Antibody variants against a Phenylobacterium polyketide cyclase

The most distinctive residue of this site was the glycine that ends the target sequence, just beyond a helix. The target was a polyketide cyclase from Phenylobacterium sp., and the binder was an antibody Fv. All structures here were computed rather than measured, so every effect on binding is a prediction.

Target sequence: MPRRWSPPPMLTPTEQPGAGPSAEVSTTAAASLAQVWAVFVPIDLAQVFPRGSGPIPAVVGTSDQTGPWDVVGSARRVRLADGTSVREAILASAPCDGAPPSGGRARFAYRVDGFTGPLAALTTAAFGEWTFVETAPDRTEITWRYAFTPRSALMAAPLSALIALFWRTYMRRGIENVRRLAEAG

Starting design: VH: QVQLVQSGAEVKKPGSSVKVSCKASGGSFDDYRYNWVRQAPGQGLEWMGGILPILDRINYAQKFQGRVTITADKSTSTAYMELSSLRSEDTAVYYCARRYRDPKNPGKYSQVWGQGTTVTVSS VL: QSVLTQPPSASGTPGQRVTISCSGSSSNIRFANVNWYQQLPGTAPKLLIYDNNRRPSGVPDRFSGSKSGTSASLAISGLQSEDEADYYCAALDTRLGGRVFGGGIKLTVL

Computed backbone of the complex, before any changes:
């Protein structure tokens, strides 16, 4: 009897977190949007997150990638330095097509779940969003938003504390490493 | 003005390794990607990999994964490419290259290329 | 074979305009910048065009680049005998995670 593969549950195509615990960081790259995007999509997460932030471990690699990292629905497991992991799945991948009026902006959004580490006690999912705005031929504004869905209403305060103490620093380091990769040529 | 000076020509036997150096001078070292490109006789350009020293991060072309090792030494401003298990088809000129930002024309750049290192693999 | 496709050769006469093509895909040329390189015999490649259509200092404005969809073009106006060289297109490829080159095109000036 042949076994049918059942696809995993469909992810919501685009979600914006409500008033849940969140952070936003931004930077400006001295690079075109095309250069930022071309570096960002194939990025090795260990290059971006080589160090942890307090209890948040560094990234050591990825595994089990189900498709190209520019295709909505592609998923992978992100492996962390403490031996734990999370699952990422792409919700939106909208590269700049290069020409006005549709040019000058790009967006990448993703869901994080499947926590095997301590965050599983606090949250059921997280949502990340990267937006890219070309403000000049060699200048791109990069914004990274990240929001947690608390496991319960009681977990909102601990998540906000985690963000304020550790997660925002982790995000700042990550976005600056993306900037450096884009500017390196 | 940035310059890239590569190590000299090498003759190697099949199965051995070669390590080519690329010394940068005249500017910042750490915040530029150093790319390695080779060209076999009568053939086109082939990207092998590159390194961004400030992040100590390396990309390899899939064809060379497992045989190539790219490193950088910040203290000497030198990038290295080592190719192991050499075959006759590895006979080529090996180049390093990086971005060069024009100090006289802000917002413009070019690239600087090393002079090339000829590696000959023969028995 | 090359990820980016170029014809193997082209020719022109002095004073003419020649256009050199490069075909790619959505993982490279469509969403990534294209660079062009000139290589004279026995020398290292030289960056001729970067970011699709920008020229480094010292490159004459008779060299121009353009991009449409998954294809890129290098145009050389006022062709000169010293323009006889090999020309390569290149781009980052988001699925391979690195740089890709075209196979090169030998330009002959007749």
């Amino acid at each position: 009897m042949p076994r049918r593969w059942s696809p995993p549950p469909m992810l919501t195509p685009t979600e914006q977190p409500g008033a849940g615990p969140s952070a936003e960081v931004s930077t400006t790259a001295a690079a075109s949007l095309a250069q930022v995007w071309a570096v960002f999509v194939p990025i090795d997460l260990a290059q971006v997150f080589p160090r942890g932030s307090g209890p948040i471990p560094a990234v050591v690699g990825t595994s089990d990638q189900t498709g190209p990292w520019d295709v909505v629905g592609s998923a992978r497991r992100v492996r962390l330095a403490d031996g734990t992991s999370v699952r990422e799945a792409i919700l939106a991948s909208a590269p700049c097509d290069g020409a006005p009026p549709s040019g000058g902006r790009a967006r990448f959004a993703y869901r994080v779940d499947g926590f095997t580490g301590p965050l599983a006690a606090l949250t059921t999912a997280a949502f990340g969003e990267w937006t890219f705005v070309e403000t000049a031929p060699d200048r791109t504004e990069i914004t990274w938003r990240y929001a947690f869905t608390p496991r319960s209403a009681l977990m909102a305060a601990p998540l906000s504390a985690l963000i304020a103490l550790f997660w925002r620093t982790y995000m700042r380091r990550g976005i600056e490493n993306v900037r450096r990769l884009a500017e390196a040529g | 003005q940035v310059q890239l000076v590569q190590s000299g020509a090498e003759v190697k036997k099949p199965g051995s390794s070669v390590k080519v150096s690329c010394k940068a001078s005249g500017g910042s070292f750490d915040d530029y990607r150093y790319n390695w490109v080779r060209q076999a006789p009568g053939q086109g350009l082939e990207w092998m990999g590159g390194i961004l020293p400030i992040l100590d991060r390396i990309n390899y072309a899939q064809k060379f994964q497992g045989r190539v090792t790219i490193t950088a030494d910040k203290s000497t401003s030198t990038a290295y490419m080592e190719l192991s298990s050499l075959r006759s088809e590895d006979t080529a000129v090996y180049y390093c290259a990086r971005r060069y930002r024009d100090p006289k024309n802000p917002g413009k750049y070019s690239q600087v290329w090393g002079q090339g290192t000829t590696v000959t693999v023969s028995s | 074979q090359s990820v980016l496709t170029q014809p193997p050769s082209a020719s022109g006469t002095p004073g003419q305009r020649v256009t050199i093509s490069c075909s790619g895909s959505s993982s490279n040329i469509r969403f990534a910048n294209v660079n062009w390189y000139q290589q004279l015999p026995g020398t290292a490649p030289k960056l001729l065009i970067y970011d699709n259509n920008r020229r480094p200092s010292g490159v004459p404005d008779r060299f121009s680049g353009s991009k449409s969809g998954t294809s890129a073009s290098l145009a050389i106006s006022g062709l000169q005998s010293e323009d006889e060289a090999d020309y390569y297109c290149a781009a980052l490829d988001t699925r391979l995670g690195g740089r890709v080159f075209g196979g090169g095109i030998k330009l002959t000036v007749l």

Numbering is sequential along each chain shown. At the start, the heavy chain covered the target helix bearing Asn177, Arg180, Leu181 and Ala184, and reached Gln47. The light chain met the target helix around Ala38 and the loops carrying Ser32, Asp70 and Asp97. Both chains hydrogen-bonded to the backbone of target Gly185. Each trial edited the best design so far, called the incumbent, and edits were carried forward only where stated.

1. With heavy-chain G107A + light-chain R95Y, the predicted hold on the target was looser. Light-chain Arg95 in CDR-L3 had rested against target Pro68 and formed a salt bridge with Asp70, whereas the uncharged tyrosine found no lasting partner. Heavy-chain position 107 in CDR-H3 stayed peripheral. The pose shifted, and CDR-L1 lost contacts with target Pro95, Cys96 and Asp97. The missing charge was a plausible cause, though neither edit was tested alone.

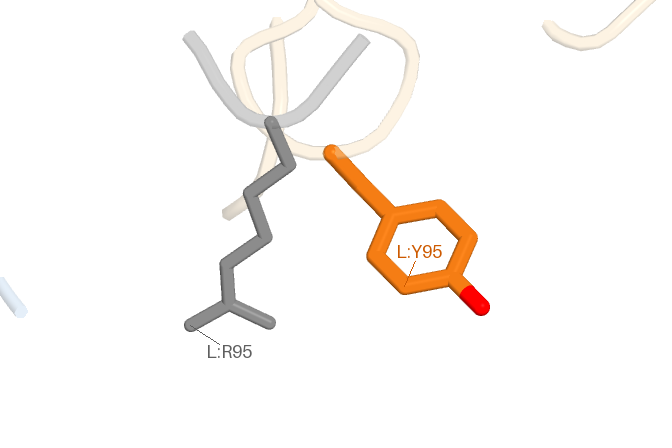
Light-chain R95Y, with the old binder laid onto the new pose, has the old side chain in gray and the new in orange, while target residues, blue in other close-ups, are too distant to draw. These views use one predicted model apiece and draw its polar contacts as dashes; the text follows the consensus of the predictions, so the two can differ.

2. The modelled outcome of heavy-chain L52K was a large loss of engagement. This CDR-H2 leucine had nestled against target Leu181 and Ala184. The variant could not be placed reliably, so its contacts were unknown, but burying a charge against that nonpolar patch was probably costly.

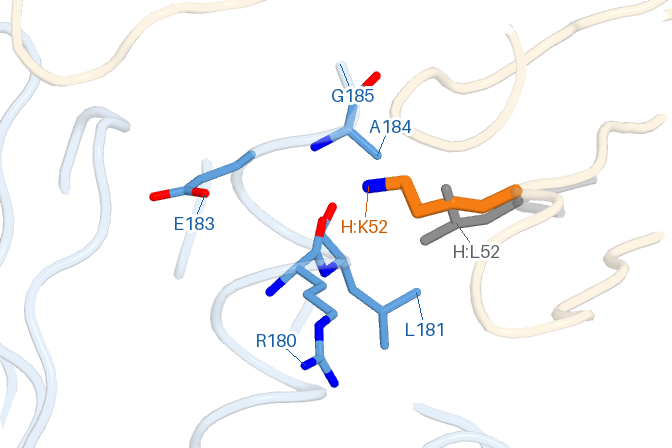
Heavy-chain L52K is laid onto the earlier design's pose beside target Arg180, Leu181, Glu183, Ala184 and Gly185.

3. Predicted affinity after heavy-chain R57N + light-chain A32W was greatly reduced. In CDR-H2, asparagine exchanged the arginine's hydrogen bond to the backbone of target Ala46 for one to Gln47, and reached Leu181. In CDR-L1, the alanine had only grazed target Ala34 and Ala38, while tryptophan pressed against Ala38, Val41 and Pro42. The pose shifted, parting light-chain Asn33 from target Ser32 and light-chain Thr94 from target Ala38. Crowding by the indole may have contributed, but the edits were not separated.

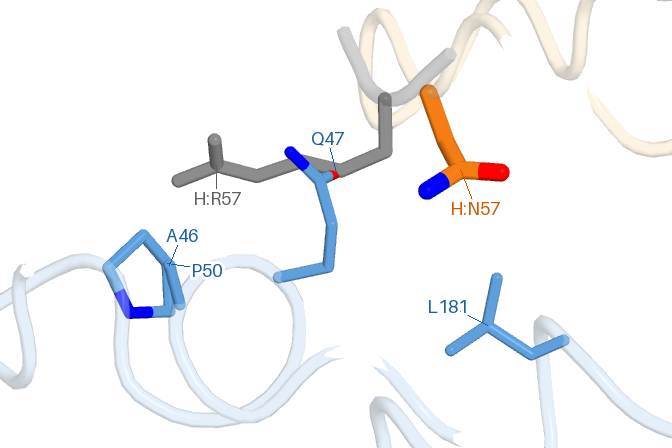
Heavy-chain R57N is shown with target Ala46, Gln47, Pro50 and Leu181.

4. With heavy-chain I54L, affinity was expected to decrease. Both isomers at this CDR-H2 position lay against target Arg180, while light-chain Phe31 traded target Cys96 for Gly98. These contacts did not explain the loss, although isoleucine's branching may have suited the loop better.

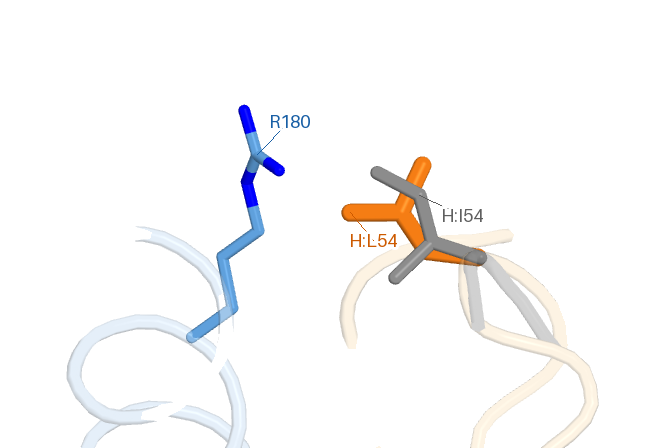
Heavy-chain I54L is shown beside target Arg180.

5. Benchmarked against the incumbent, light-chain A32L + T94V ranked about equally for predicted binding. Leucine in CDR-L1 turned the alanine's glancing contact into packing with target Ala34, Trp37 and Ala38. Valine in CDR-L3 kept target Pro42 but left the threonine's other partners, Ala38 and Val41, for Asp70. Gains and losses along this helix may have cancelled.

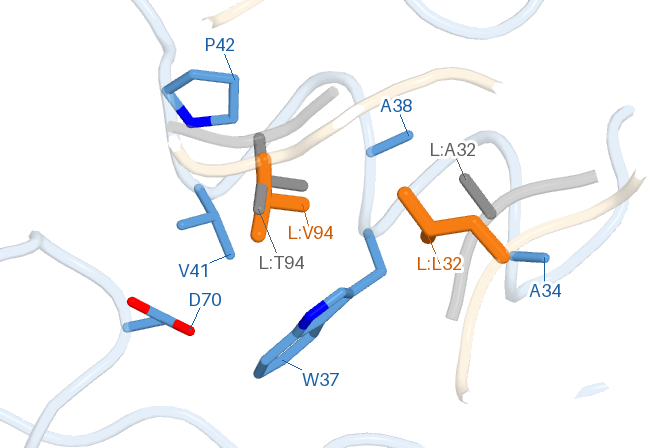
Light-chain A32L + T94V is shown with target Ala34, Trp37, Ala38, Val41, Pro42 and Asp70.

6. Light-chain R54H + L92V left the computed hold neither clearly tighter nor looser. Histidine in CDR-L2 gave up a faint contact with target Asp138, and the shorter valine in CDR-L3 no longer reached Ala38. As the pose shifted, light-chain Arg30 paired with target Asp70, and light-chain Phe31 moved from target Pro95 and Cys96 to Val41 and Pro68, perhaps compensating.

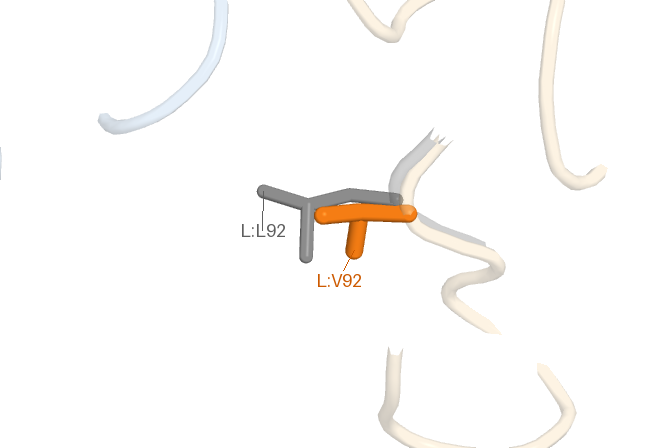
Light-chain L92V is shown with the old binder laid onto the new pose and no target residue near enough to draw.

7. For light-chain R54W + L92V, the predicted outcome was a large loss of engagement. Valine again lacked the leucine's contact with target Ala38. Tryptophan lay against target Gln65, where arginine had skimmed Asp138, and the binder adopted a different pose. Only light-chain position 54 distinguished this variant from the previous one, implicating the bulky tryptophan, at least alongside L92V.

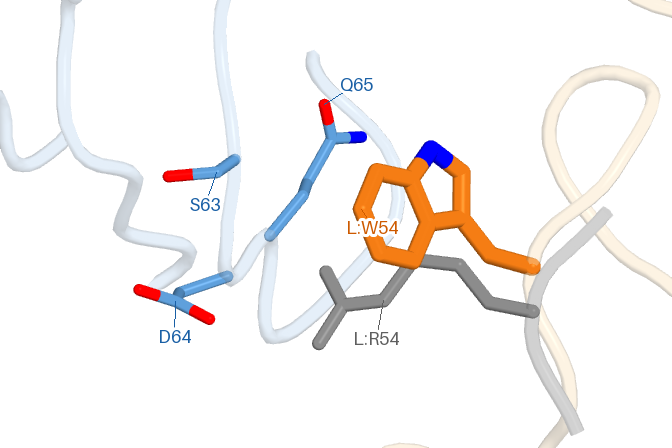
Light-chain R54W is shown near target Ser63, Asp64 and Gln65, with the old binder laid onto the new pose.

8. Modelled affinity after heavy-chain R99K + light-chain F31Y improved, and both edits were carried forward. Lysine in CDR-H3 preserved the hydrogen bond to the backbone of target Glu183 and added packing with Gly185. Tyrosine in CDR-L1 stayed against target Pro95 and Cys96 but left Asp97, which also lost its salt bridge to light-chain Arg30. A closer fit at the target's end may have helped, but neither edit could be credited alone.

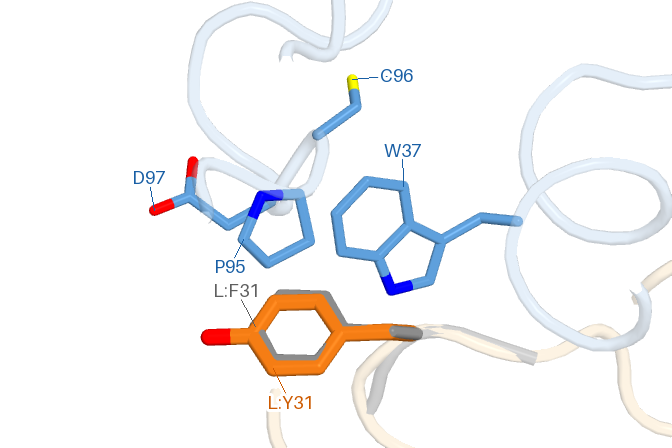
Light-chain F31Y is shown with target Trp37, Pro95, Cys96 and Asp97.

9. With heavy-chain R33S, affinity was expected to fall sharply. This CDR-H1 arginine had lain across target Ala184 and Gly185. Serine still hydrogen-bonded to the Ala184 backbone but supplied none of that packing. Heavy-chain Lys99 also lost target Gly185, and heavy-chain Arg101 lost a salt bridge to target Asp138, suggesting that the long side chain supported its neighbours.

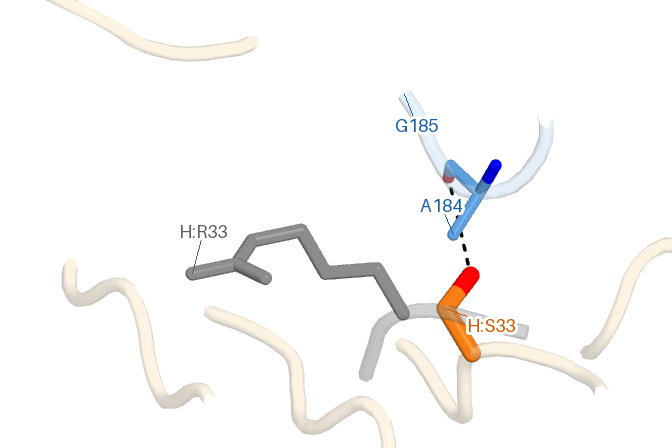
Heavy-chain R33S is shown with target Ala184 and Gly185.

10. Against the incumbent, heavy-chain I58A ranked higher for predicted binding and was kept. The CDR-H2 isoleucine had only brushed target Gln47, and alanine was similarly marginal near Asp44 and Gln47. However, heavy-chain Arg57 gained a backbone hydrogen bond to target Gln47, heavy-chain Leu52 reached target Arg180, and light-chain Arg30 recovered its bridge to target Asp97. Removing bulk may have let the loop settle.

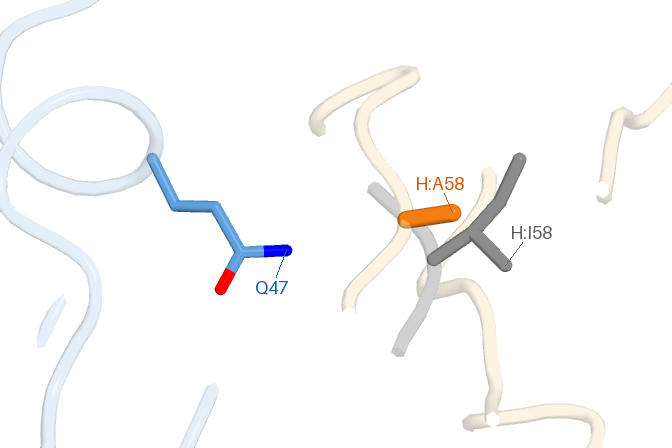
Heavy-chain I58A is shown beside target Gln47.

11. Light-chain G97A made the modelled hold neither appreciably tighter nor looser. The added methyl in CDR-L3 rested on target Pro42, which glycine had scarcely reached, but so small a contact apparently counted for little.

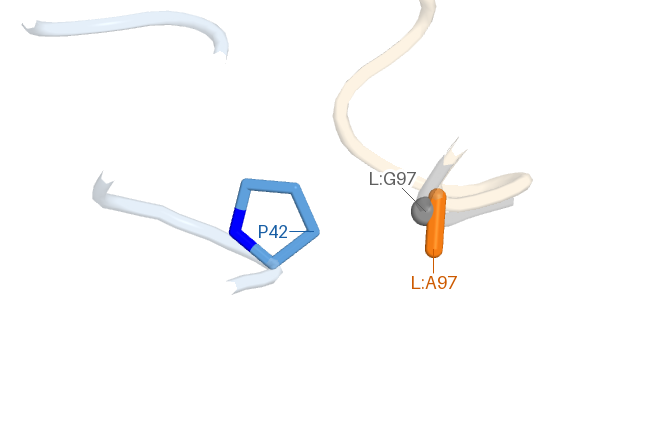
Light-chain G97A is shown beside target Pro42.

12. The computed outcome of heavy-chain Y32W + light-chain R54E was essentially no change in engagement. Tryptophan in CDR-H1 firmed up the tyrosine's slight contact with target Ala184, while glutamate in CDR-L2 lost the arginine's faint contacts with Pro137 and Asp138. Heavy-chain Lys99 also lost its hydrogen bond to target Glu183, possibly offsetting the extra packing.

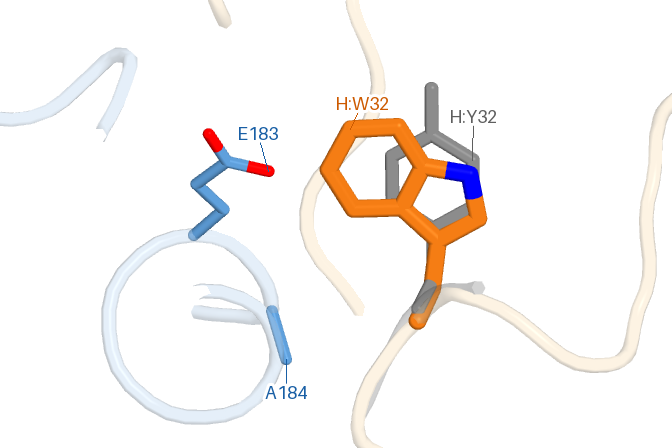
Heavy-chain Y32W is shown with target Glu183 and Ala184.

13. Predicted affinity after light-chain N33Y was greatly reduced. The CDR-L1 asparagine had hydrogen-bonded to target Ser32. Tyrosine leaned on target Ala34 instead, and the salt bridge between light-chain Arg30 and target Asp97 disappeared. A large ring seemed a poor substitute for a compact polar group here.

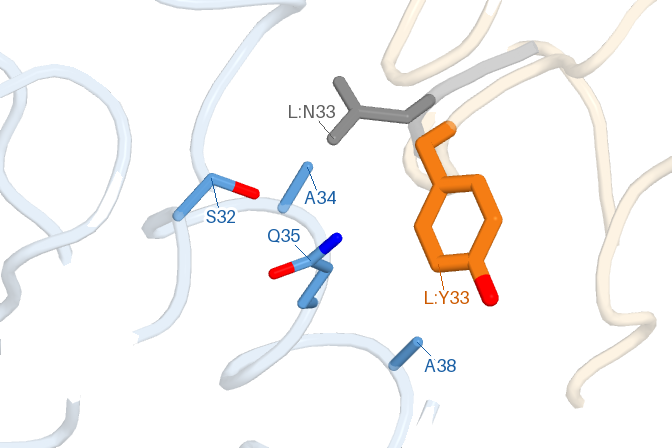
Light-chain N33Y is shown with target Ser32, Ala34, Gln35 and Ala38.

14. With heavy-chain Y34T + R57A, affinity was expected to increase, and the pair joined the incumbent. Neither residue at CDR-H1 position 34 made a lasting target contact. In CDR-H2, Ala57 kept the packing with target Gln47 but lost Ala46, and the backbone hydrogen bond to Gln47 passed to heavy-chain Ala58. Heavy-chain Tyr32 and Leu55 gained packing with target Ala184 and Arg180, respectively, although some was lost at Gly185 and Cys96. The loops may have seated better, through either edit or both.

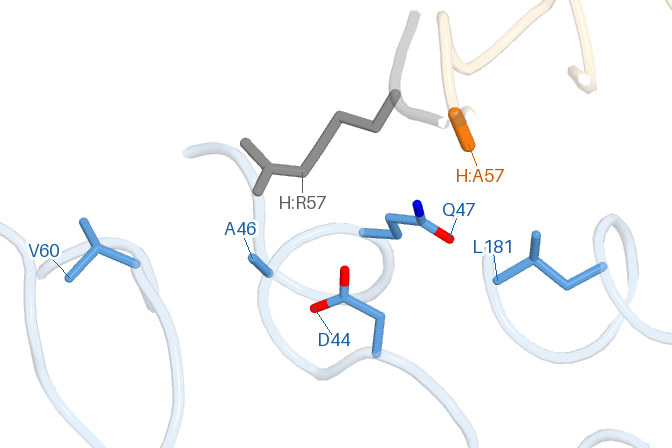
Heavy-chain R57A is shown with target Asp44, Ala46, Gln47, Val60 and Leu181.

15. Compared with the incumbent, heavy-chain D31Y ranked about equally for modelled binding. Aspartate and tyrosine alike only grazed target Ala184, though light-chain Tyr31 regained target Cys96. This CDR-H1 position probably lay too near the rim for charge or size to matter much.

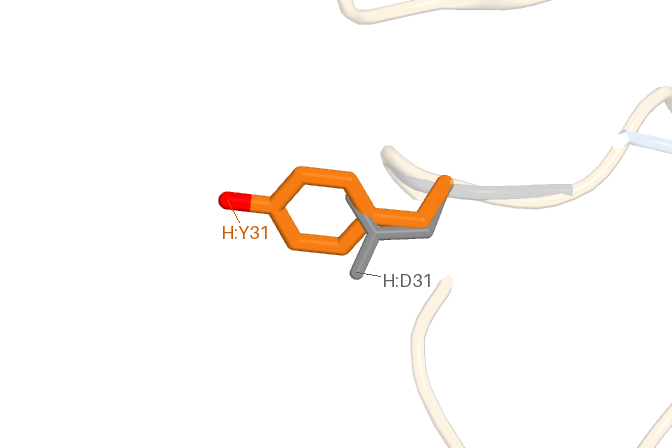
Heavy-chain D31Y is shown with no target residue near enough to draw.

16. With heavy-chain K99N + light-chain R30K, the predicted hold stayed about the same. Asparagine in CDR-H3 exchanged the hydrogen bond to target Glu183 for packing with Gly185, and lysine in CDR-L1 did not maintain the salt bridge to Asp97. A new bridge between light-chain Arg54 and target Asp138 may have compensated.

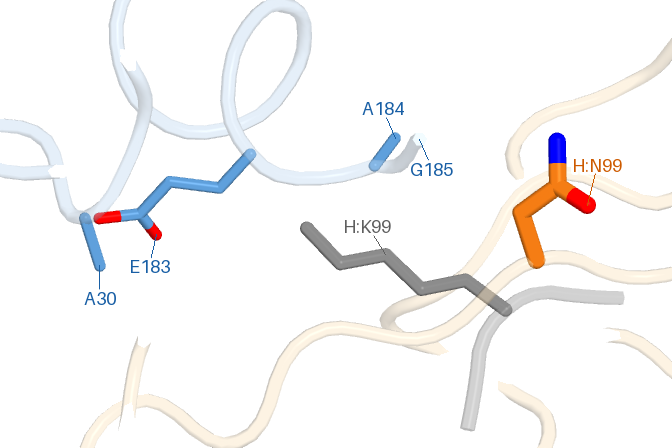
Heavy-chain K99N is shown with target Ala30, Glu183, Ala184 and Gly185.

The best design overall came from trial 14 and carried heavy-chain Y34T + R57A + I58A + R99K with light-chain F31Y. It ranked far above the start for predicted binding, and its interface was modelled with confidence.

Final design: VH: QVQLVQSGAEVKKPGSSVKVSCKASGGSFDDYRTNWVRQAPGQGLEWMGGILPILDAANYAQKFQGRVTITADKSTSTAYMELSSLRSEDTAVYYCARKYRDPKNPGKYSQVWGQGTTVTVSS VL: QSVLTQPPSASGTPGQRVTISCSGSSSNIRYANVNWYQQLPGTAPKLLIYDNNRRPSGVPDRFSGSKSGTSASLAISGLQSEDEADYYCAALDTRLGGRVFGGGIKLTVL

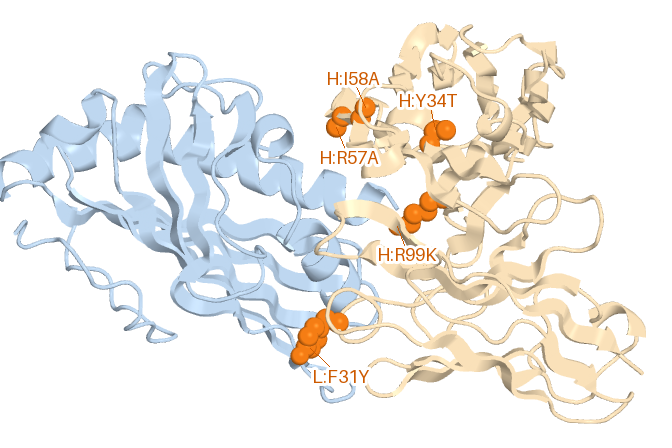
The final complex is shown with the target in pale blue, the binder in pale orange and the side chains that differ from the start as orange spheres.

The predictions favored a close, largely nonpolar fit to the target's last helix. Heavy-chain Leu52 and Leu55 covered target Arg180 and Leu181, the long heavy-chain Arg33 lay against target Ala184, and isoleucine was preferred to leucine at heavy-chain position 54. The best design had small side chains at heavy-chain positions 57 and 58, where the backbone hydrogen-bonded to target Gln47. On the light chain, it kept a compact polar Asn33 for target Ser32, an aromatic residue at position 31 for target Pro95, and a positive Arg95 for target Asp70.

The predictions argued against lysine at heavy-chain position 52, a short side chain at heavy-chain position 33 and a large ring at light-chain position 33. Paired edits also cautioned against tryptophan at light-chain positions 32 and 54 and tyrosine at light-chain position 95. Extra packing at the rim brought no clear predicted gain by itself.